# A nanobody against Cytophagales cystathionine beta-lyase

The target is a protein from Cytophagales annotated as cystathionine beta-lyase, possibly a single domain of it.

Target sequence: MIVVKKVSDIRDLDAGFTVREKVFVEEQRVPADAEYDIYDKTAHHYLATYNGEPVGAARWRKTEKGIKLERFAVLADYRNLQVGSALLQNVLEDVQTTYPEHLIYLHAQLPAVAFYSRHGFIKEGEIFSECAIDHYKMVYKA

Starting nanobody: QVQLVETGGGLVQPGGSLRLSCTASGFTVRKMIMTWYRQAPGKQRELVAVIWAGSDDTNYTDSVRGRFTISRDNTKNMVYLQMNSLKPEDTAVYYCNVIGRSSWGQGTQVTVSS

Here is the predicted structure of the unmutated complex.
Amino acid sequence: MIVVKKVSDIRDLDAGFTVREKVFVEEQRVPADAEYDIYDKTAHHYLATYNGEPVGAARWRKTEKGIKLERFAVLADYRNLQVGSALLQNVLEDVQTTYPEHLIYLHAQLPAVAFYSRHGFIKEGEIFSECAIDHYKMVYKA
Amino acid sequence: QVQLVETGGGLVQPGGSLRLSCTASGFTVRKMIMTWYRQAPGKQRELVAVIWAGSDDTNYTDSVRGRFTISRDNTKNMVYLQMNSLKPEDTAVYYCNVIGRSSWGQGTQVTVSS
């Protein structure tokens, strides 16, 4: 059973950061000082559990351009169980309720473009690199 | 390479105080979310305190709130845990780490006993 919750306590925060460490730092080799940043304090964090085990994390924050979705991570062993879809749907519901008029966007790694496209995002602009990983900006169109 | 060395543990009576130190090398503590964890005998390691990157903002578990204070000295690249009003249930090995990191130092033993 997949449960998605908005993080409100330190234990859930730690669980989400552990997922991000495993996916971004260990698996993808993102430098730790690029993965964790000053926005982690003020961003809105989400944790996904599968049968009670922490398996997914995400965050969003308000920027000058709109609402940026970031740090969507699912542990490798759980990527075929709809955890990513559940995370994204919960985040989109909260963002659309809180900021119904704001642009929702993200920077998708190339392998994830198809996933976000299936959930109403459209590529904008050219490929660019962050932390030596190629990305597209994608915007939510519904 | 990232190294974290915990010191300052010891034997203390209930109601006493200790200050733990964490010496970091291979990274800058100011840029990281730094944590203290503890592991009591027969229990899982638990998060105790967090100090956020780039600020002095902190978070604590309920069992230590108001008694423990996490801080850092960016000049010395060190993190501290000031522990006041110590209780027997605070007896544990204390570890400092970067949030989410799965490699651990040896820790420092805190024993609260009469």

Numbering is sequential along each chain rather than following an antibody scheme. The target's site combines helical residues (Ile10, Leu13, Asp14, Phe17, Thr18, Glu21, Ala32, Asp33, Asp40 and Lys41) with the loop residues Tyr36, Asp37 and Ile38, so hydrophobic side chains lie among many acidic ones. The starting binder reaches it with its three binding loops, CDR1 to CDR3, and part of its framework.

All structures and changes in binding here are computed, not measured.

## Step 1

For Lys31Arg and Ile33Thr in CDR1 with Gly54Pro in CDR2, the takeaway is that predicted binding deteriorates. Binder Ile33 originally rests against target Phe17 and Asp40, while binder Lys31 and Gly54 only graze the target. The variant has no reliable pose, so the cause is unclear, and the starting design stays.

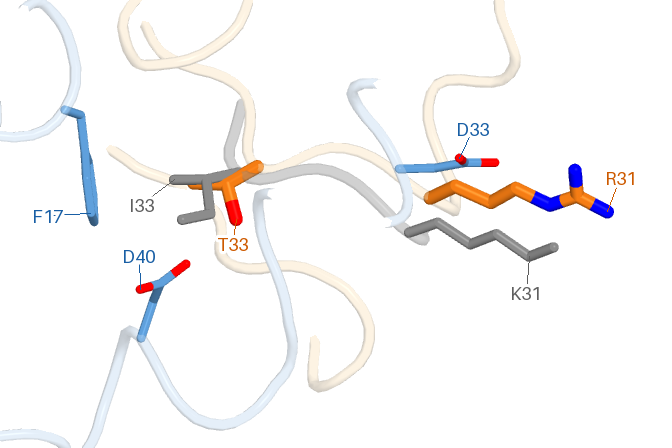
Ile33Thr and Lys31Arg near target Phe17, Asp33 and Asp40, with old side chains gray, new ones orange and target residues blue. Each close-up shows one of several predicted models, with close polar atoms joined by dashes; only those that persist from model to model count as bonds in the text.

## Step 2

Ile33His, in CDR1, seems to help predicted binding greatly. The histidine keeps isoleucine's packing on target Phe17 and Asp40, adds target Tyr36 and hydrogen bonds to Asp40. A flat ring with polar nitrogens plausibly suits this mix of aromatics and a carboxylate. Elsewhere, binder Arg101 gains a salt bridge to target Glu21, while binder Val50 eases off target Ile10. This becomes the best design so far.

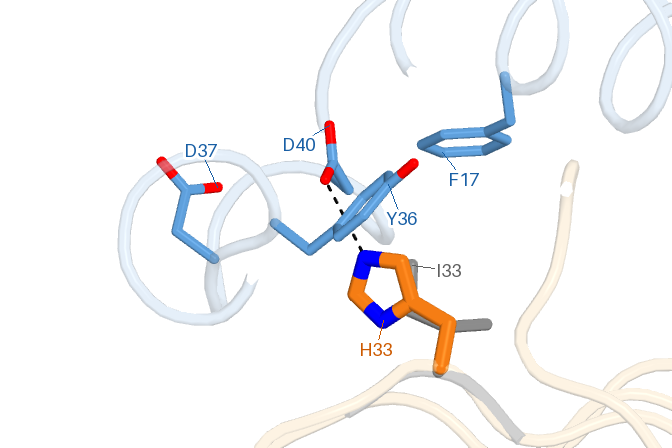
Ile33His with target Phe17, Tyr36, Asp37 and Asp40.

## Step 3

With Ile99Leu in CDR3, the complex is expected to form about as readily. Both isomers pack against target Asp14 and Phe17, suggesting that either shape serves. Binder Trp52 loses its contact with target Phe17 at no evident cost. The replacement is not kept.

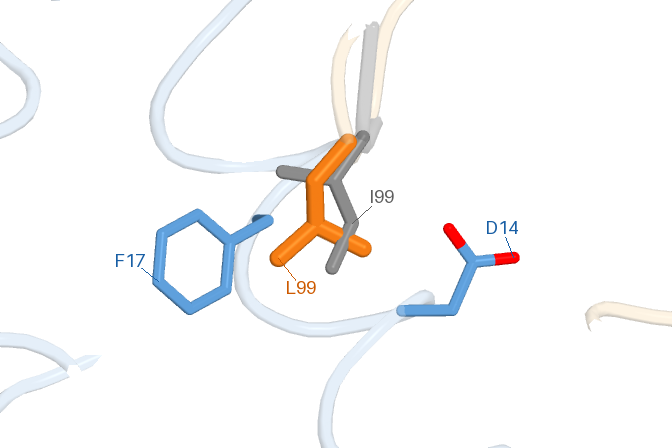
Ile99Leu beside target Asp14 and Phe17.

## Step 4

Val50Pro, at the start of CDR2, ranks far below the best design so far in predicted binding. Either residue only brushes target Ile10, so the contacts do not explain the drop. Proline lacks a backbone NH and may disturb the strand leading into the loop. Valine stays.

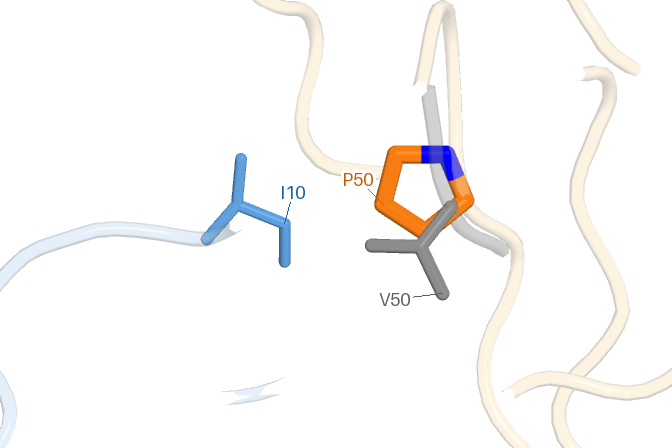
Val50Pro near target Ile10.

## Step 5

The takeaway for Trp52Glu and Ala53Pro in CDR2, together with Ile99Leu, is that predicted binding deteriorates sharply. No dependable pose emerges. Binder Trp52 had covered target Leu13, Phe17, Asp40 and Lys41, and glutamate would swap that broad ring for a negative charge near Asp40. Proline might also distort the loop. Since Ile99Leu was neutral alone, suspicion falls on the CDR2 pair. None is kept.

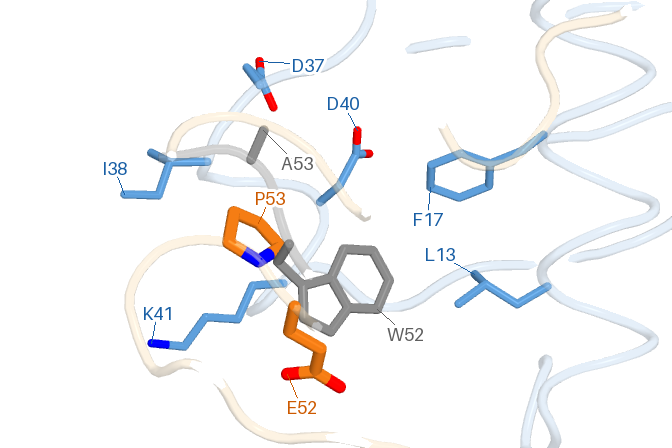
Trp52Glu and Ala53Pro with target Leu13, Phe17, Ile38, Asp40 and Lys41.

## Step 6

Ala53Lys with Asp57Ser, both in CDR2, appears to help predicted binding. Binder Ala53 hardly reaches target Ile38, whereas lysine hydrogen bonds to the backbone of target Asp33 and Tyr36 and lies against Tyr36 and Asp37. Binder Ser57 still packs on target Lys41 but gives up aspartate's salt bridge.

The lysine's reach and a more positive binder could both suit this acidic surface, though their shares cannot be separated. Both replacements are carried forward.

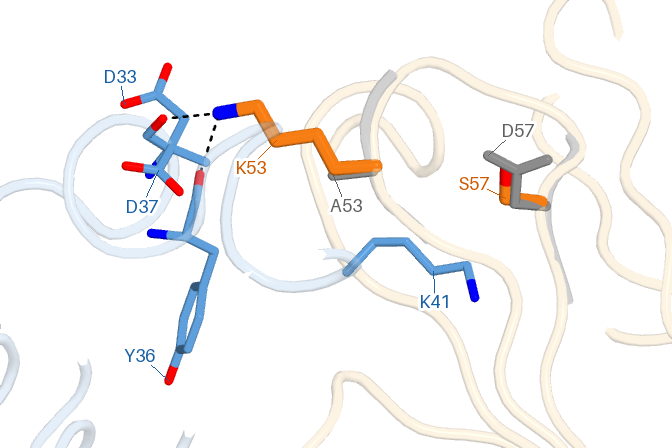
Ala53Lys and Asp57Ser with target Asp33, Tyr36, Asp37 and Lys41.

## Step 7

If the binder takes Met32Leu in CDR1 with Ile99Leu and Ser102Asn in CDR3, the complex is predicted to form more readily. Binder Leu32 extends methionine's contact with target Ala32 to Asp33. Binder Leu99 meets target Phe17 as isoleucine did, and neither residue at 102 holds a steady contact.

Binder Val50 regains target Ile10, but binder Thr61 leaves it, binder Glu46 loses a salt bridge to target Arg11, and binder Arg101 packs less against target Glu21. These mixed changes single out no cause. All three replacements enter the best design so far.

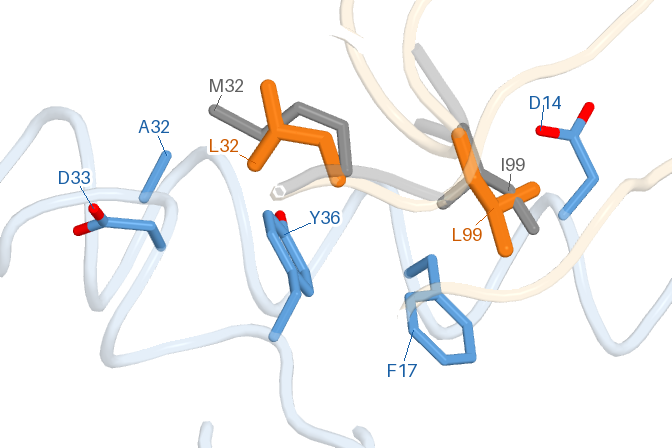
Met32Leu and Ile99Leu with target Asp14, Phe17, Ala32 and Asp33.

## Step 8

Lys31Tyr, Trp52Phe and Gly100Leu, one in each CDR, place the variant far below the best design so far in predicted binding. It has no trustworthy pose. Binder Lys31 had lain against target Asp33, and tyrosine removes its charge. Phenylalanine shrinks the ring at 52, while leucine adds bulk where binder Gly100 skims target Asp14, Phe17, Thr18 and Glu21. Any could be responsible, and none is kept.

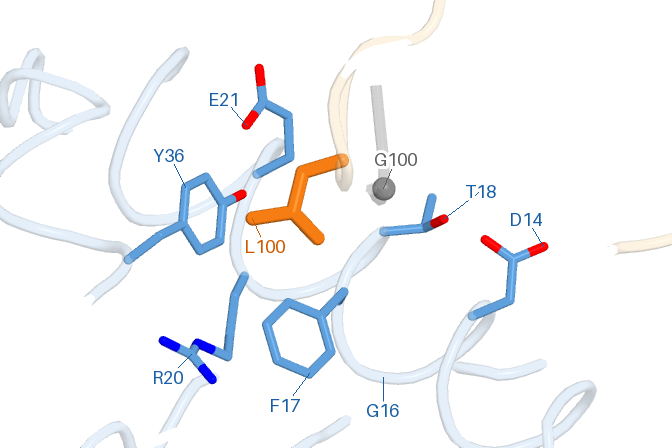
Gly100Leu, laid onto the earlier design's pose, near target Asp14, Phe17, Thr18 and Glu21.

## Step 9

For Leu32Ile with Trp52Gly, the takeaway is a steep decline in predicted binding. The variant cannot be placed with confidence. Isoleucine reshapes the side chain facing target Ala32 and Asp33, while glycine removes the whole ring spanning target Leu13, Phe17, Asp40 and Lys41. The missing ring is the likelier cause, although it is not isolated. Both are dropped.

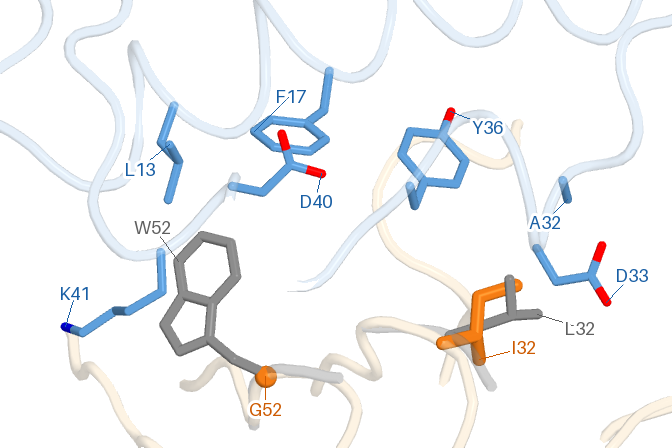
Leu32Ile and Trp52Gly, laid onto the earlier design's pose, with target Leu13, Phe17, Ala32, Asp33, Asp40 and Lys41.

## Step 10

His33Ile with Ser57Val seems to hurt predicted binding badly, leaving no credible pose. Isoleucine cannot make histidine's hydrogen bond to target Asp40, and valine puts a nonpolar group by target Lys41. Undoing step 2 is a plausible explanation, but valine may contribute. Neither is kept.

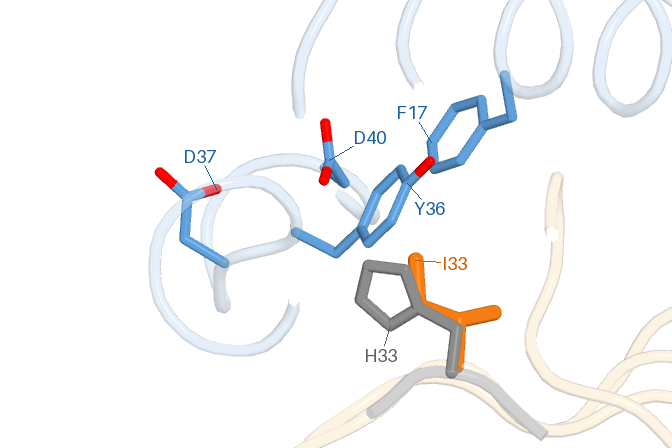
His33Ile with target Phe17, Tyr36, Asp37 and Asp40.

## Step 11

With Leu32Trp and Gly100His, the complex is expected to form far less readily. Tryptophan meets target Ala32 and Asp33 as leucine did, and the new histidine presses against target Glu21 and Tyr36. Binder His33 leaves target Phe17, binder Val50 leaves target Ile10, and binder Arg101 loses its salt bridge to Glu21.

Contacts gained elsewhere, including a hydrogen bond from binder His33 to the backbone of target Asp37, apparently do not compensate. The added bulk may shift the binder out of register. Both are dropped.

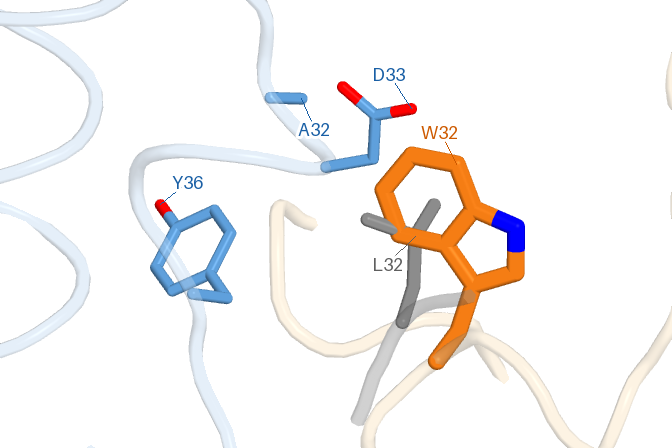
Leu32Trp with target Ala32, Asp33 and Tyr36.

## Step 12

Val50Leu comes out about level with the best design so far in predicted binding. Valine packs on target Ile10, whereas leucine only grazes Ile10 and Leu13. Binder Ser57 gains a hydrogen bond to target Lys41, and binder Trp52 loses target Phe17. The position appears to tolerate either aliphatic side chain, unlike proline. Valine stays.

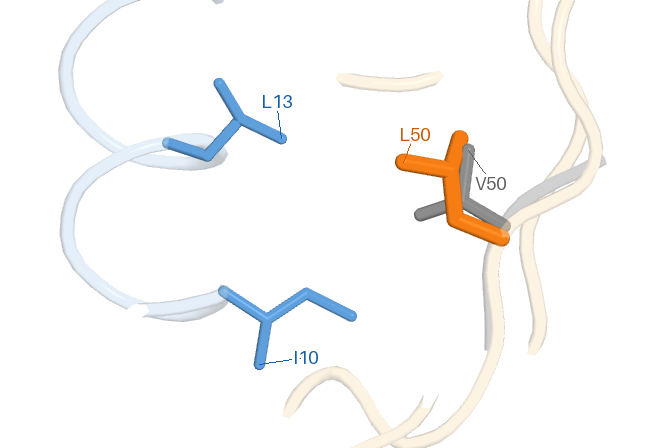
Val50Leu near target Ile10 and Leu13.

## Step 13

The takeaway for His33Phe, Lys53Leu and Gly100His is that predicted binding falls sharply. No reliable pose is found. Phenylalanine cannot hydrogen bond to target Asp40, leucine cannot bond to the backbone of target Asp33 and Tyr36, and histidine may crowd position 100. Blame cannot be divided among them, and none is kept.

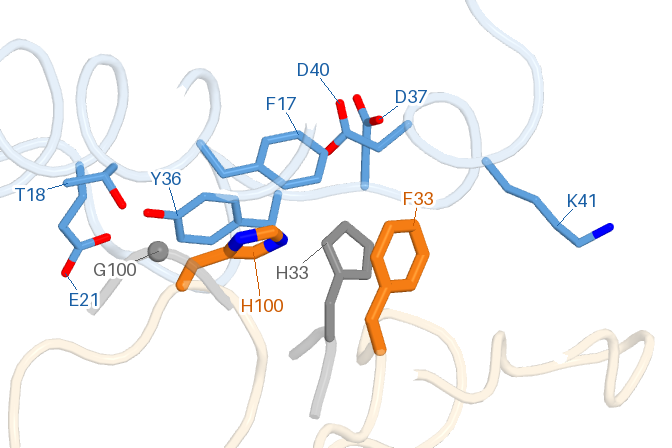
His33Phe and Gly100His with target Phe17, Glu21, Tyr36 and Asp40.

## Step 14

His33Ile on its own appears to hurt predicted binding greatly. Isoleucine still packs against target Phe17, Tyr36 and Asp40, but the hydrogen bond to Asp40 disappears, as does binder Arg101's salt bridge to target Glu21. Binder Leu99 picks up target Asp14, and binder Trp52 loses target Phe17. This mirrors step 2 and suggests that packing alone is insufficient here. Histidine stays.

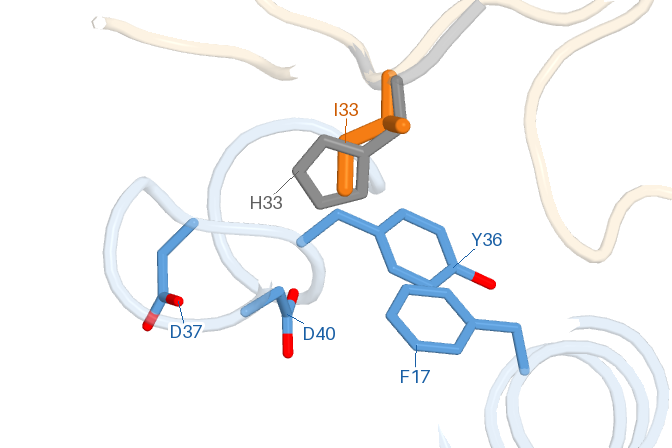
His33Ile among target Phe17, Tyr36, Asp37 and Asp40.

## Step 15

If the binder takes Gly100Glu in CDR3, the complex is predicted to form far less readily. The variant has no dependable pose. Glutamate would bring bulk and negative charge close to target Asp14 and Glu21. Variants with leucine or histidine here also fared badly, albeit with other replacements, so limited room or a need for glycine's flexibility may matter as well as repulsion. Glycine stays.

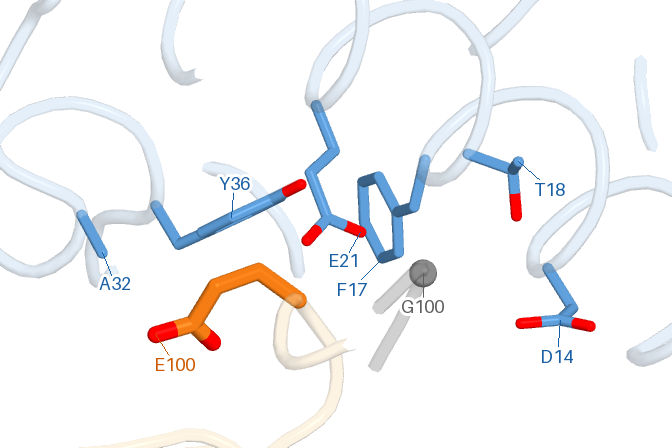
Gly100Glu near target Asp14, Phe17, Thr18 and Glu21.

## Step 16

Leu32Phe with His33Ile ranks far below the best design so far in predicted binding. Phenylalanine retains leucine's contacts with target Ala32 and Asp33, but isoleucine keeps only target Phe17, losing Tyr36 and Asp40. Binder Arg101's salt bridge again breaks. His33Ile alone already causes a large predicted loss, so phenylalanine's own effect is unknown. Neither is kept.

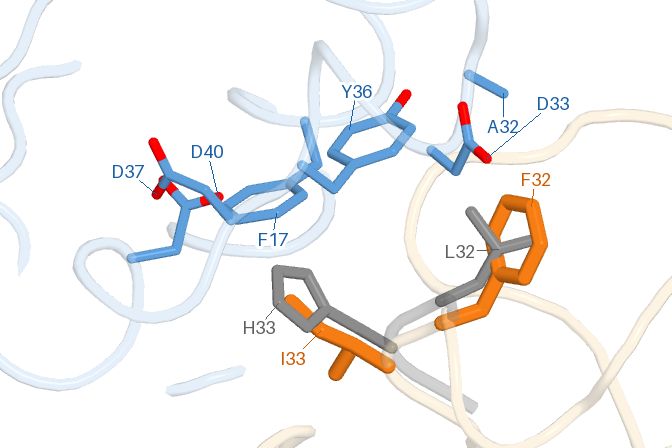
His33Ile and Leu32Phe with target Phe17, Ala32, Asp33, Tyr36 and Asp40.

## The resulting design

The overall best comes from step 7 and carries Met32Leu, Ile33His, Ala53Lys, Asp57Ser, Ile99Leu and Ser102Asn. Its predicted binding is far better than the starting design's, and its interface is modelled with confidence.

Final sequence: QVQLVETGGGLVQPGGSLRLSCTASGFTVRKLHMTWYRQAPGKQRELVAVIWKGSDSTNYTDSVRGRFTISRDNTKNMVYLQMNSLKPEDTAVYYCNVLGRNSWGQGTQVTVSS

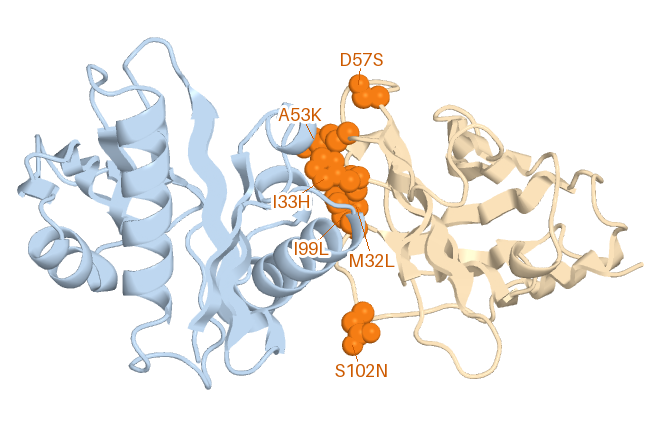
The final complex, with the target pale blue, the binder pale orange and side chains that differ from the start as orange spheres.

## What this target wants

The predictions most clearly favor histidine at binder position 33, packing on target Phe17 and Tyr36 while hydrogen bonding to Asp40. They also favor keeping the broad ring of binder Trp52 over target Leu13, Phe17, Asp40 and Lys41, although it was only ever replaced in combination.

Around that core, the favored design has binder Lys53 reaching the backbone of target Asp33 and Tyr36, paired with Ser57 beside target Lys41. Medium aliphatic side chains suit binder positions 32 (leucine), 50 (valine or leucine) and 99 (isoleucine or leucine). Binder Tyr37 hydrogen bonds to target Asp14, binder Leu47 packs on target Ile10 and Asp14, and binder Arg101 pairs with target Glu21, though none was varied.

The predictions argue against proline at binder position 50, isoleucine at 33 and glutamate at 100. Less directly, they discourage shrinking binder Trp52 or adding any bulky side chain in place of binder Gly100.